A tryptophan lay beside a phenylalanine on one strand of the target, a bacterial ParE-like toxin domain-containing protein, in a site that mixed hydrophobic side chains with arginines. The binder was a 119-residue nanobody.

Target sequence: MTSRTTERFRSAYANLPDQVRRRVREAYRRFRDNPRHPSLQFRQVHTARPIYSARVGLGYRALAVIEGELIIWFWIGTHAEYDRLLRSL

Starting nanobody: EVQLVESGGGVVQPGGSLRLSCAASGSSFSIYIMYWYRQAAGIERELIATIYDEGEEKYVDSVKGRFTISRDNSENTMYLQMNSLRAEDTGLYYCAALAEVRGSLKYYWGQGTLVTVSS

This is the structural model for those sequences.
Amino acid sequence: MTSRTTERFRSAYANLPDQVRRRVREAYRRFRDNPRHPSLQFRQVHTARPIYSARVGLGYRALAVIEGELIIWFWIGTHAEYDRLLRSL
Amino acid sequence: EVQLVESGGGVVQPGGSLRLSCAASGSSFSIYIMYWYRQAAGIERELIATIYDEGEEKYVDSVKGRFTISRDNSENTMYLQMNSLRAEDTGLYYCAALAEVRGSLKYYWGQGTLVTVSS
């Protein structure tokens, strides 16, 4: 599975606190090594569309879409933002 | 809310070309990903092309090399250039977007534009 990020994701990442950015990098290393790592809770969050969620830690989550062998990370934010964002899905 | 409006559909001979447009309008929205789907009669809607906000594109095999998806610099208009059209490309073409509107993430759909490829 090839992992990519969108420009919007990278911009949001750059605006995170240093401590959170370090946790994002750690979570990505775990994902690259094993997407099923228990700490990630990597799972589909839309019944029909390939939208996936992963835990980053420190109250943050990330969202991706999977298309074939490509995974595209398009969003990162707090649990509160995540809950609001997904309320309509 | 966001509205997606497709245009550019029509009747064309096999081997011909069409260019479809999808314009997004509304207030307070950010579009993350845009898609083209098509639906032939009696078949489920099929994803055929995707474009991400960094300009990366993905196509299903049946349209690779013939169709090109592109996106306006403003990220509010998407296009599908369709070349070397075949009878099996006939169908209703929908644009779709994964977008955030006032903090909520939703999929938005256009109403479709009809493409007919016939002799």
């Amino acid at each position: 599975m090839t992992s990519r990020t969108t420009e919007r994701f990278r911009s949001a990442y750059a605006n995170l606190p240093d401590q959170v950015r370090r946790r994002v990098r750690e979570a990505y290393r775990r994902f690259r090594d094993n997407p099923r790592h228990p700490s990630l809770q990597f799972r589909q969050v839309h019944t029909a569309r390939p939208i996936y969620s992963a835990r980053v830690g420190l109250g943050y989550r990330a969202l991706a879409v999977i298309e074939g062998e490509l995974i595209i990370w398009f969003w990162i934010g707090t649990h509160a933002e995540y809950d609001r964002l997904l309320r309509s899905l | 809310e966001v509205q997606l409006v497709e245009s550019g559909g029509g009747v064309v001979q096999p081997g011909g070309s069409l260019r479809l447009s999808c314009a997004a309008s509304g207030s307070s929205f950010s579009i993350y990903i845009m898609y083209w789907y098509r639906q032939a009669a009696g078949i489920e809607r099929e994803l055929i092309a995707t474009i991400y906000d960094e300009g990366e594109e993905k196509y299903v095999d049946s349209v690779k090399g013939r169709f090109t998806i592109s996106r306006d610099n403003s990220e509010n208009t998407m296009y599908l250039q369709m070349n070397s059209l075949r009878a099996e490309d006939t169908g209703l073409y929908y644009c779709a977007a994964l977008a955030e509107v006032r903090g909520s993430l939703k999929y938005y759909w256009g109403q479709g534009t009809l493409v007919t490829v016939s002799s």

Every binding verdict came from a computed assessment of a predicted structure, with nothing measured. Residues were numbered sequentially along each chain, not by an antibody scheme. Each mutant was built from and compared with the best design so far, the incumbent.

Against the target, glutamate in place of Tyr107 made for a far worse predicted binder. This CDR3 tyrosine had rested against the target's Arg49 and Ile51, and the mutant could not be placed reliably. A charge complementary to arginine apparently could not replace the ring's packing.

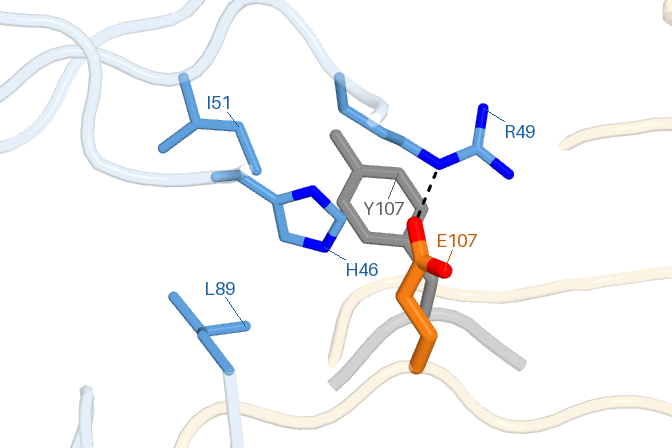
Glutamate (orange) in place of Tyr107 (gray), with target residues His46, Arg49, Ile51 and Leu89 in blue. These views use one predicted model apiece and draw its polar contacts as dashes; the description keeps to bonds found in a majority of the models.

Leucine in place of Ile31, aspartate in place of Leu98 and asparagine in place of Gly103 likely gave a much poorer binder than the incumbent. No dependable complex emerged. Leu98 had touched the target's Phe74, an unfavorable neighbor for a charge, but the other mutations may have disturbed backbone hydrogen bonds to target Arg8 and Leu85.

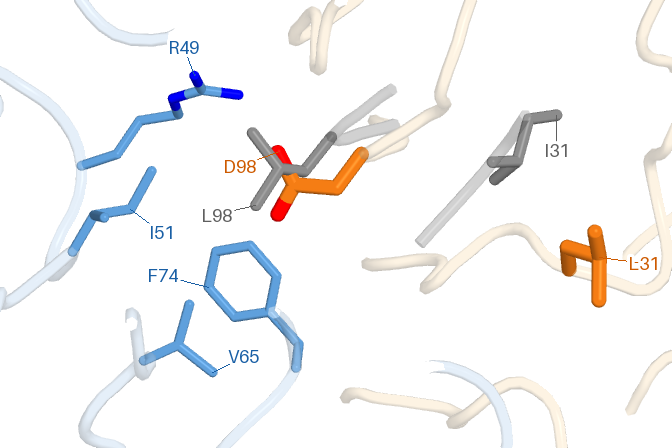
Aspartate in place of Leu98 and leucine in place of Ile31, with target Ile51, Val65 and Phe74.

Binding was modelled for tryptophan in place of Tyr107, which neither helped nor hurt appreciably. The larger ring kept the target's Arg49 but lost Ile51, while contacts formed elsewhere. The incumbent stayed.

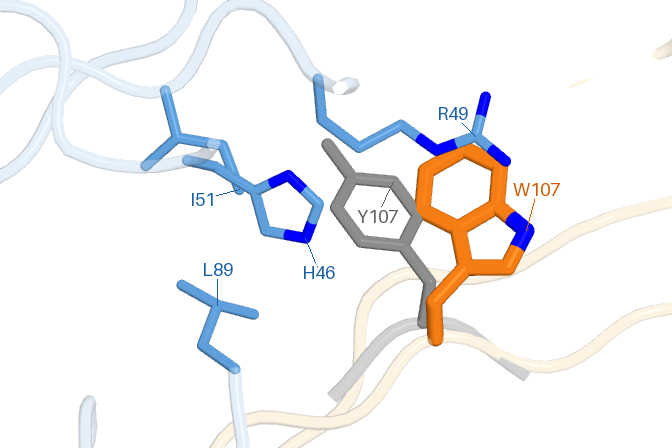
Tryptophan in place of Tyr107, with target Arg49 and Ile51.

What threonine in place of Tyr32 did was sharply reduce predicted binding. The CDR1 ring had lain against the target's Arg8, Phe74 and Trp75. The mutant found no convincing orientation, perhaps because threonine was too short to span that patch.

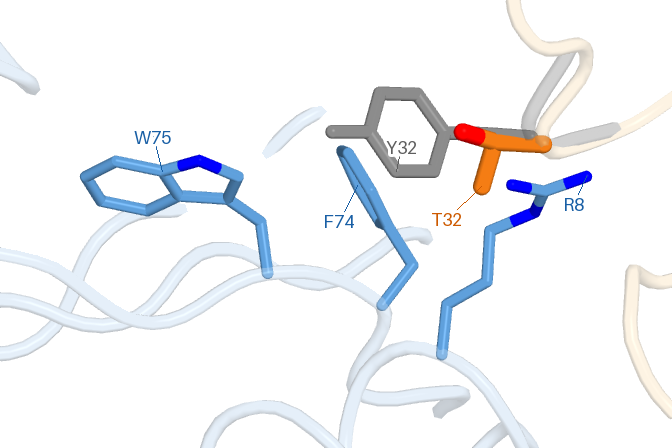
Threonine in place of Tyr32, overlaid on the earlier pose, with target Arg8, Phe74 and Trp75.

Note on phenylalanine in place of Glu56: predicted binding went up greatly. This CDR2 position traded a salt bridge with the target's Arg4 for packing against Arg4, Leu70 and Ile72. Covering nonpolar surface seemed worth more than the charge pair, and the mutant became the incumbent.

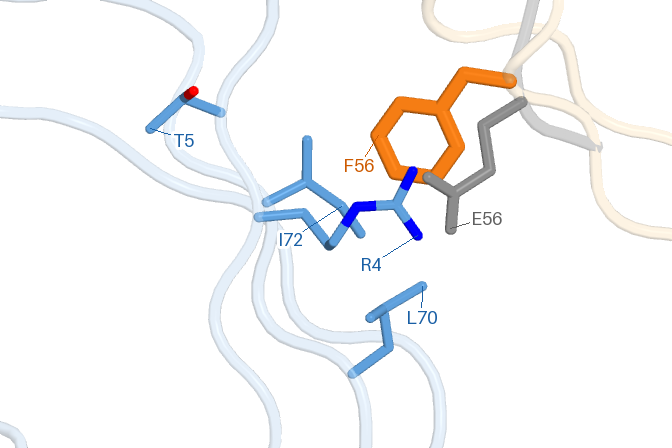
Phenylalanine in place of Glu56, with target Arg4, Leu70 and Ile72.

Aspartate in place of Ser30, glutamate in place of Asp53 and phenylalanine in place of Tyr107 made for a far worse modelled binder. Both new acids paired with the target's Arg8. However, position 53 gave up its hydrogen bond to the target's Glu7 backbone and its salt bridge with Arg10, and position 107 lost target Ile51. No single mutation could be blamed.

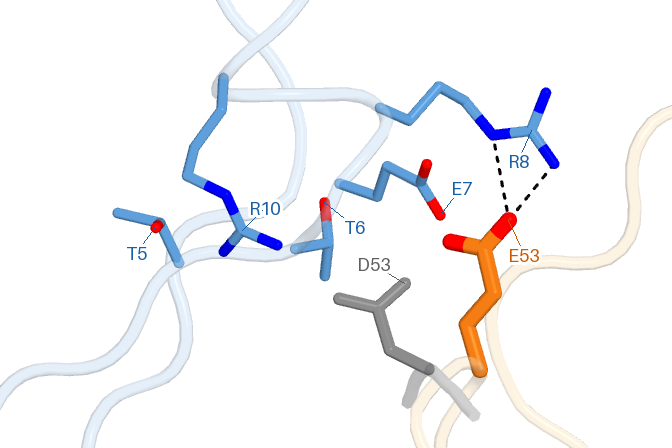
Glutamate in place of Asp53, with target Glu7, Arg8 and Arg10.

Phenylalanine in place of Tyr32 likely gave a far poorer binder than the incumbent, with no trustworthy placement. Only a hydroxyl had been removed, and the tyrosine's packing contacts did not explain so large a loss.

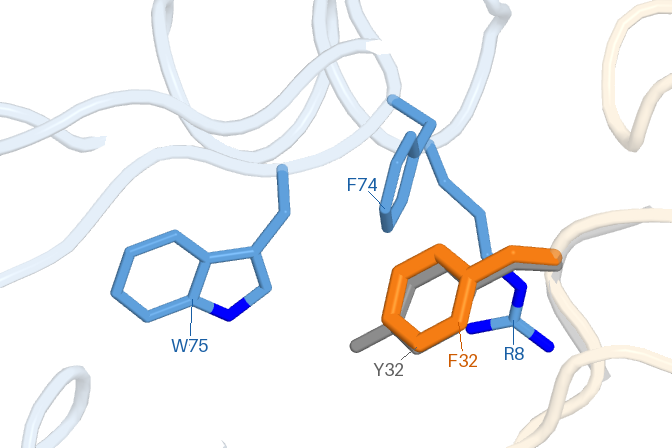
Phenylalanine in place of Tyr32, overlaid on the earlier pose, with target Arg8, Phe74 and Trp75.

Binding was computed for leucine in place of Ile31, phenylalanine in place of Leu98 and lysine in place of Leu105, which together hurt it badly. The complex was left uncertain. The original CDR3 leucines had covered the target's Ile51, Phe74, Leu85 and Leu89, where extra bulk or a buried charge could have fitted poorly.

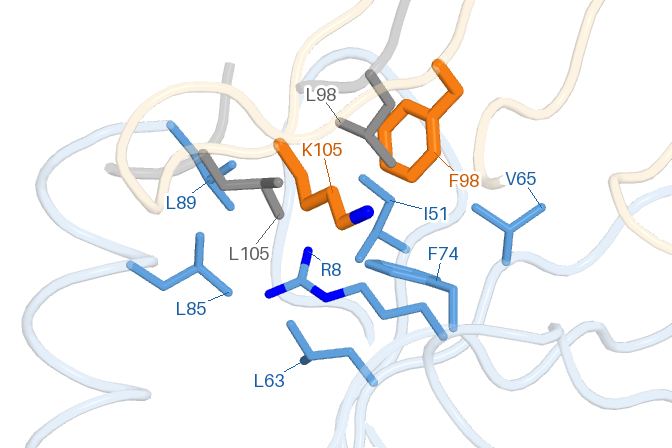
Lysine in place of Leu105 and phenylalanine in place of Leu98, with target Ile51, Phe74, Leu85 and Leu89.

What aspartate in place of Glu54 did was reduce predicted binding. The CDR2 glutamate had no lasting partner, whereas aspartate formed salt bridges with the target's Arg4 and Arg10. Losses elsewhere, including binder Phe56's contact with target Ile72, may have outweighed them.

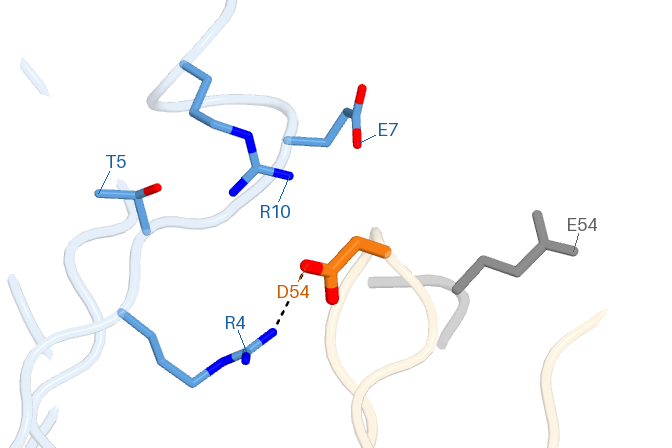
Aspartate in place of Glu54, with target Arg4 and Arg10.

Note on arginine in place of Lys58: expected binding went up. The CDR2 lysine had hydrogen-bonded to the backbone of the target's Glu67. Arginine formed a salt bridge with that glutamate and packed against it and Leu70, plausibly helped by its longer reach. The mutation was carried forward.

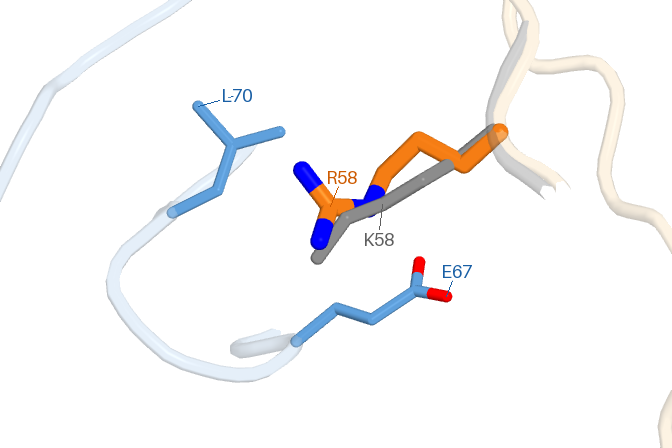
Arginine in place of Lys58, with target Glu67 and Leu70.

Leucine in place of Tyr52 made for a much worse predicted binder. This CDR2 position still touched the target's Ile72 but lost its hydrogen bond to Glu67, suggesting that the hydroxyl mattered. A new bond from binder Thr50 to that glutamate did not rescue the mutant.

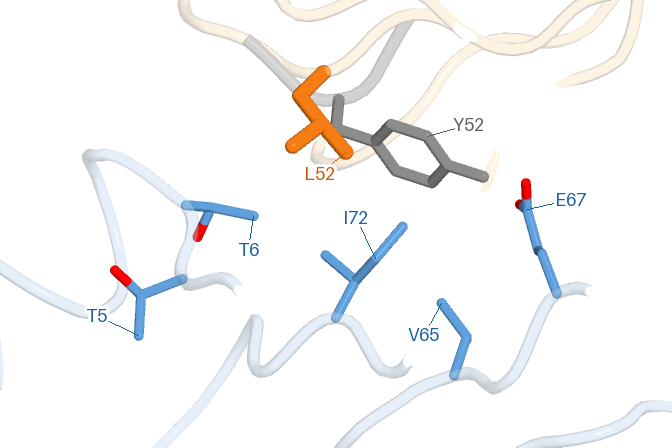
Leucine in place of Tyr52, with target Glu67 and Ile72.

Aspartate in place of Glu54, now alongside Arg58, likely gave a poorer binder than the incumbent. Salt bridges to the target's Arg4 and Arg10 appeared again, and binder Phe56 again slipped off target Ile72.

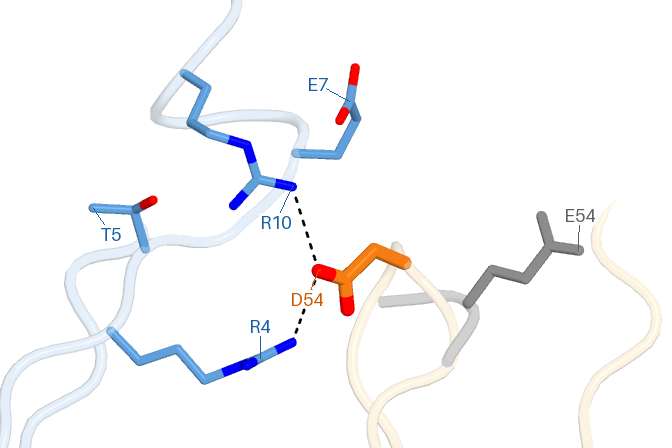
Aspartate in place of Glu54, with target Arg4, Glu7 and Arg10.

Binding was modelled for leucine in place of Tyr32, which hurt it. Leucine retained the target's Arg8 and Phe74 but missed Trp75, suggesting that partial coverage of this patch was insufficient.

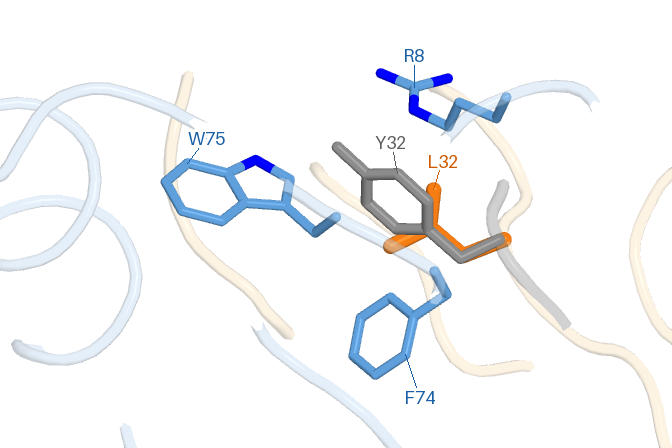
Leucine in place of Tyr32, with target Arg8, Phe74 and Trp75.

What glycine in place of Tyr107 did was lower computed binding. Without a side chain, the position only grazed the target's Arg49 and left Ile51. Binder Tyr35 picked up contact with that arginine, apparently without making up the difference.

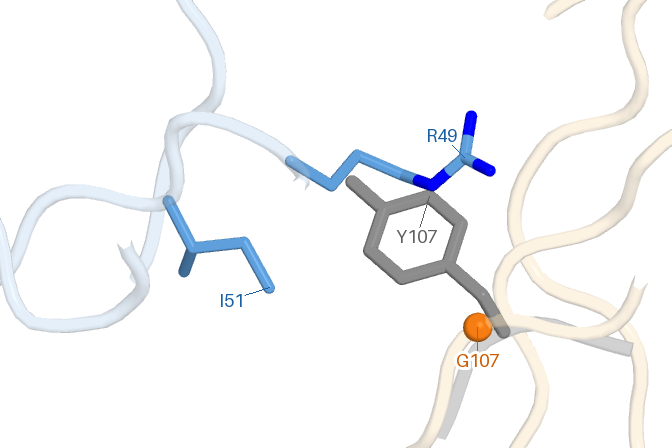
Glycine in place of Tyr107, with target Arg49 and Ile51.

Note on phenylalanine in place of Tyr32, leucine in place of Tyr52 and lysine in place of Arg58: predicted binding went down. The positions lost, respectively, contact with the target's Trp75, a hydrogen bond to its Glu67 and a salt bridge with the same glutamate. The drop was milder than for either tyrosine mutation alone, so the effects did not seem additive.

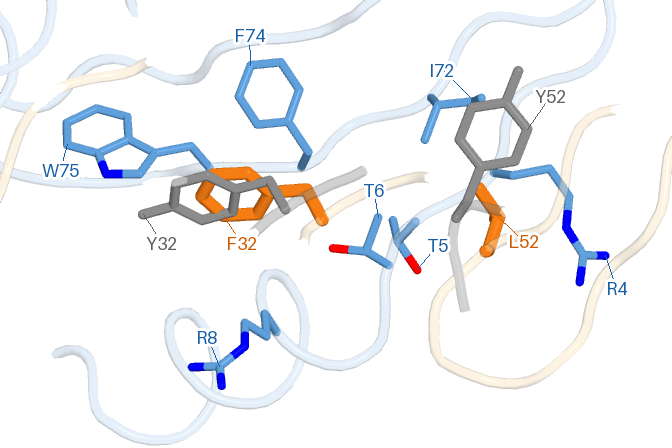
Phenylalanine in place of Tyr32 and leucine in place of Tyr52, with target Arg8, Ile72, Phe74 and Trp75.

Tyrosine in place of Phe56 made for a worse modelled binder. The ring stayed on the target's Arg4 but left Leu70 and Ile72, perhaps shifting to keep its hydroxyl in water.

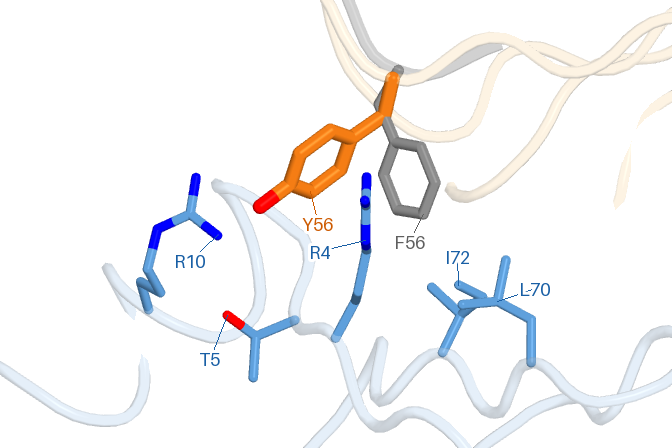
Tyrosine in place of Phe56, with target Arg4, Leu70 and Ile72.

Tryptophan in place of Tyr32, aspartate in place of Glu54 and tyrosine in place of Arg58 likely gave a better binder than the incumbent. Tryptophan kept the target's Arg8, Phe74 and Trp75 and also reached Leu85. Aspartate paired with target Arg4, while tyrosine lay against target Glu67 and hydrogen-bonded to the Gly68 backbone. All three were carried forward. Since the aspartate alone had been unfavorable, one or both aromatics probably supplied the gain, though neither was tested separately.

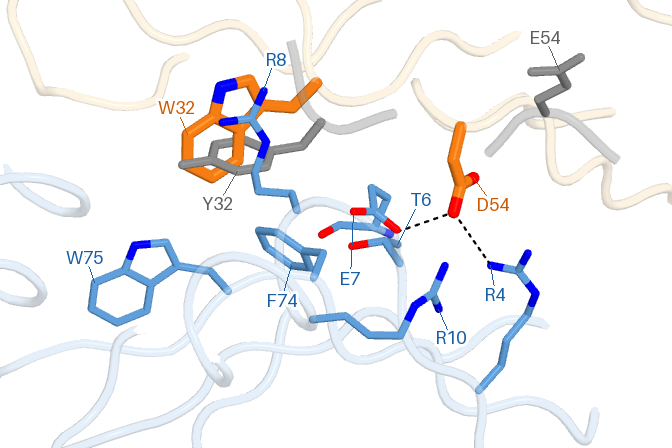
Tryptophan in place of Tyr32 and aspartate in place of Glu54, with target Arg4, Arg8, Phe74 and Trp75.

Binding was computed for asparagine in place of Tyr52, serine in place of Gly103 and valine in place of Leu105, which together hurt it severely. Position 52 lost its hydrogen bond to the target's Glu67, and position 105 lost target Phe74 and a backbone hydrogen bond with Leu85. Position 103 remained peripheral. The shortened side chains were plausible causes, but their effects could not be separated.

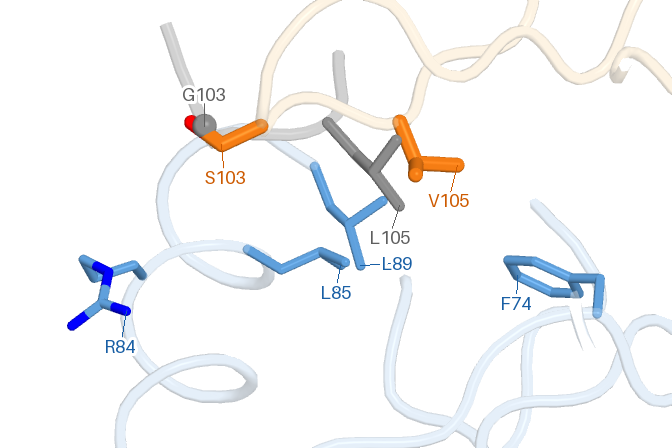
Valine in place of Leu105 and serine in place of Gly103, with target Phe74, Leu85 and Leu89.

The best design overall carried tryptophan in place of Tyr32, aspartate in place of Glu54, phenylalanine in place of Glu56 and tyrosine in place of Lys58. It was predicted to bind far better than the start, through a confidently modelled interface.

Final nanobody: EVQLVESGGGVVQPGGSLRLSCAASGSSFSIWIMYWYRQAAGIERELIATIYDDGFEYYVDSVKGRFTISRDNSENTMYLQMNSLRAEDTGLYYCAALAEVRGSLKYYWGQGTLVTVSS

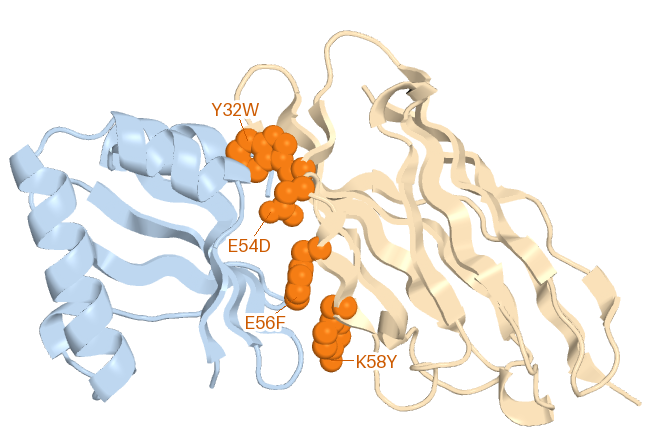
The final complex, with the target pale blue, the binder pale orange and side chains differing from the start as orange spheres.

The predictions favored broad coverage of this target's hydrophobic surface, supported by hydrogen bonds. In CDR1, that meant tryptophan or tyrosine at position 32, reaching target Arg8, Phe74 and Trp75. In CDR2, it meant Tyr52 bonded to target Glu67, phenylalanine at 56 against target Arg4 and Leu70, and arginine or, in the final combination, tyrosine at 58. In CDR3, the favored designs kept Leu98 and Leu105 around target Phe74, the backbone bond to target Leu85, and a large aromatic at 107 against target Arg49.

The predictions disfavored shrinking the aromatics at binder positions 32, 52 and 107, adding a hydroxyl to the ring at 56, and designs with charges at the CDR3 packing positions. Despite the target's many arginines, extra salt bridges to them were a poor guide to predicted binding.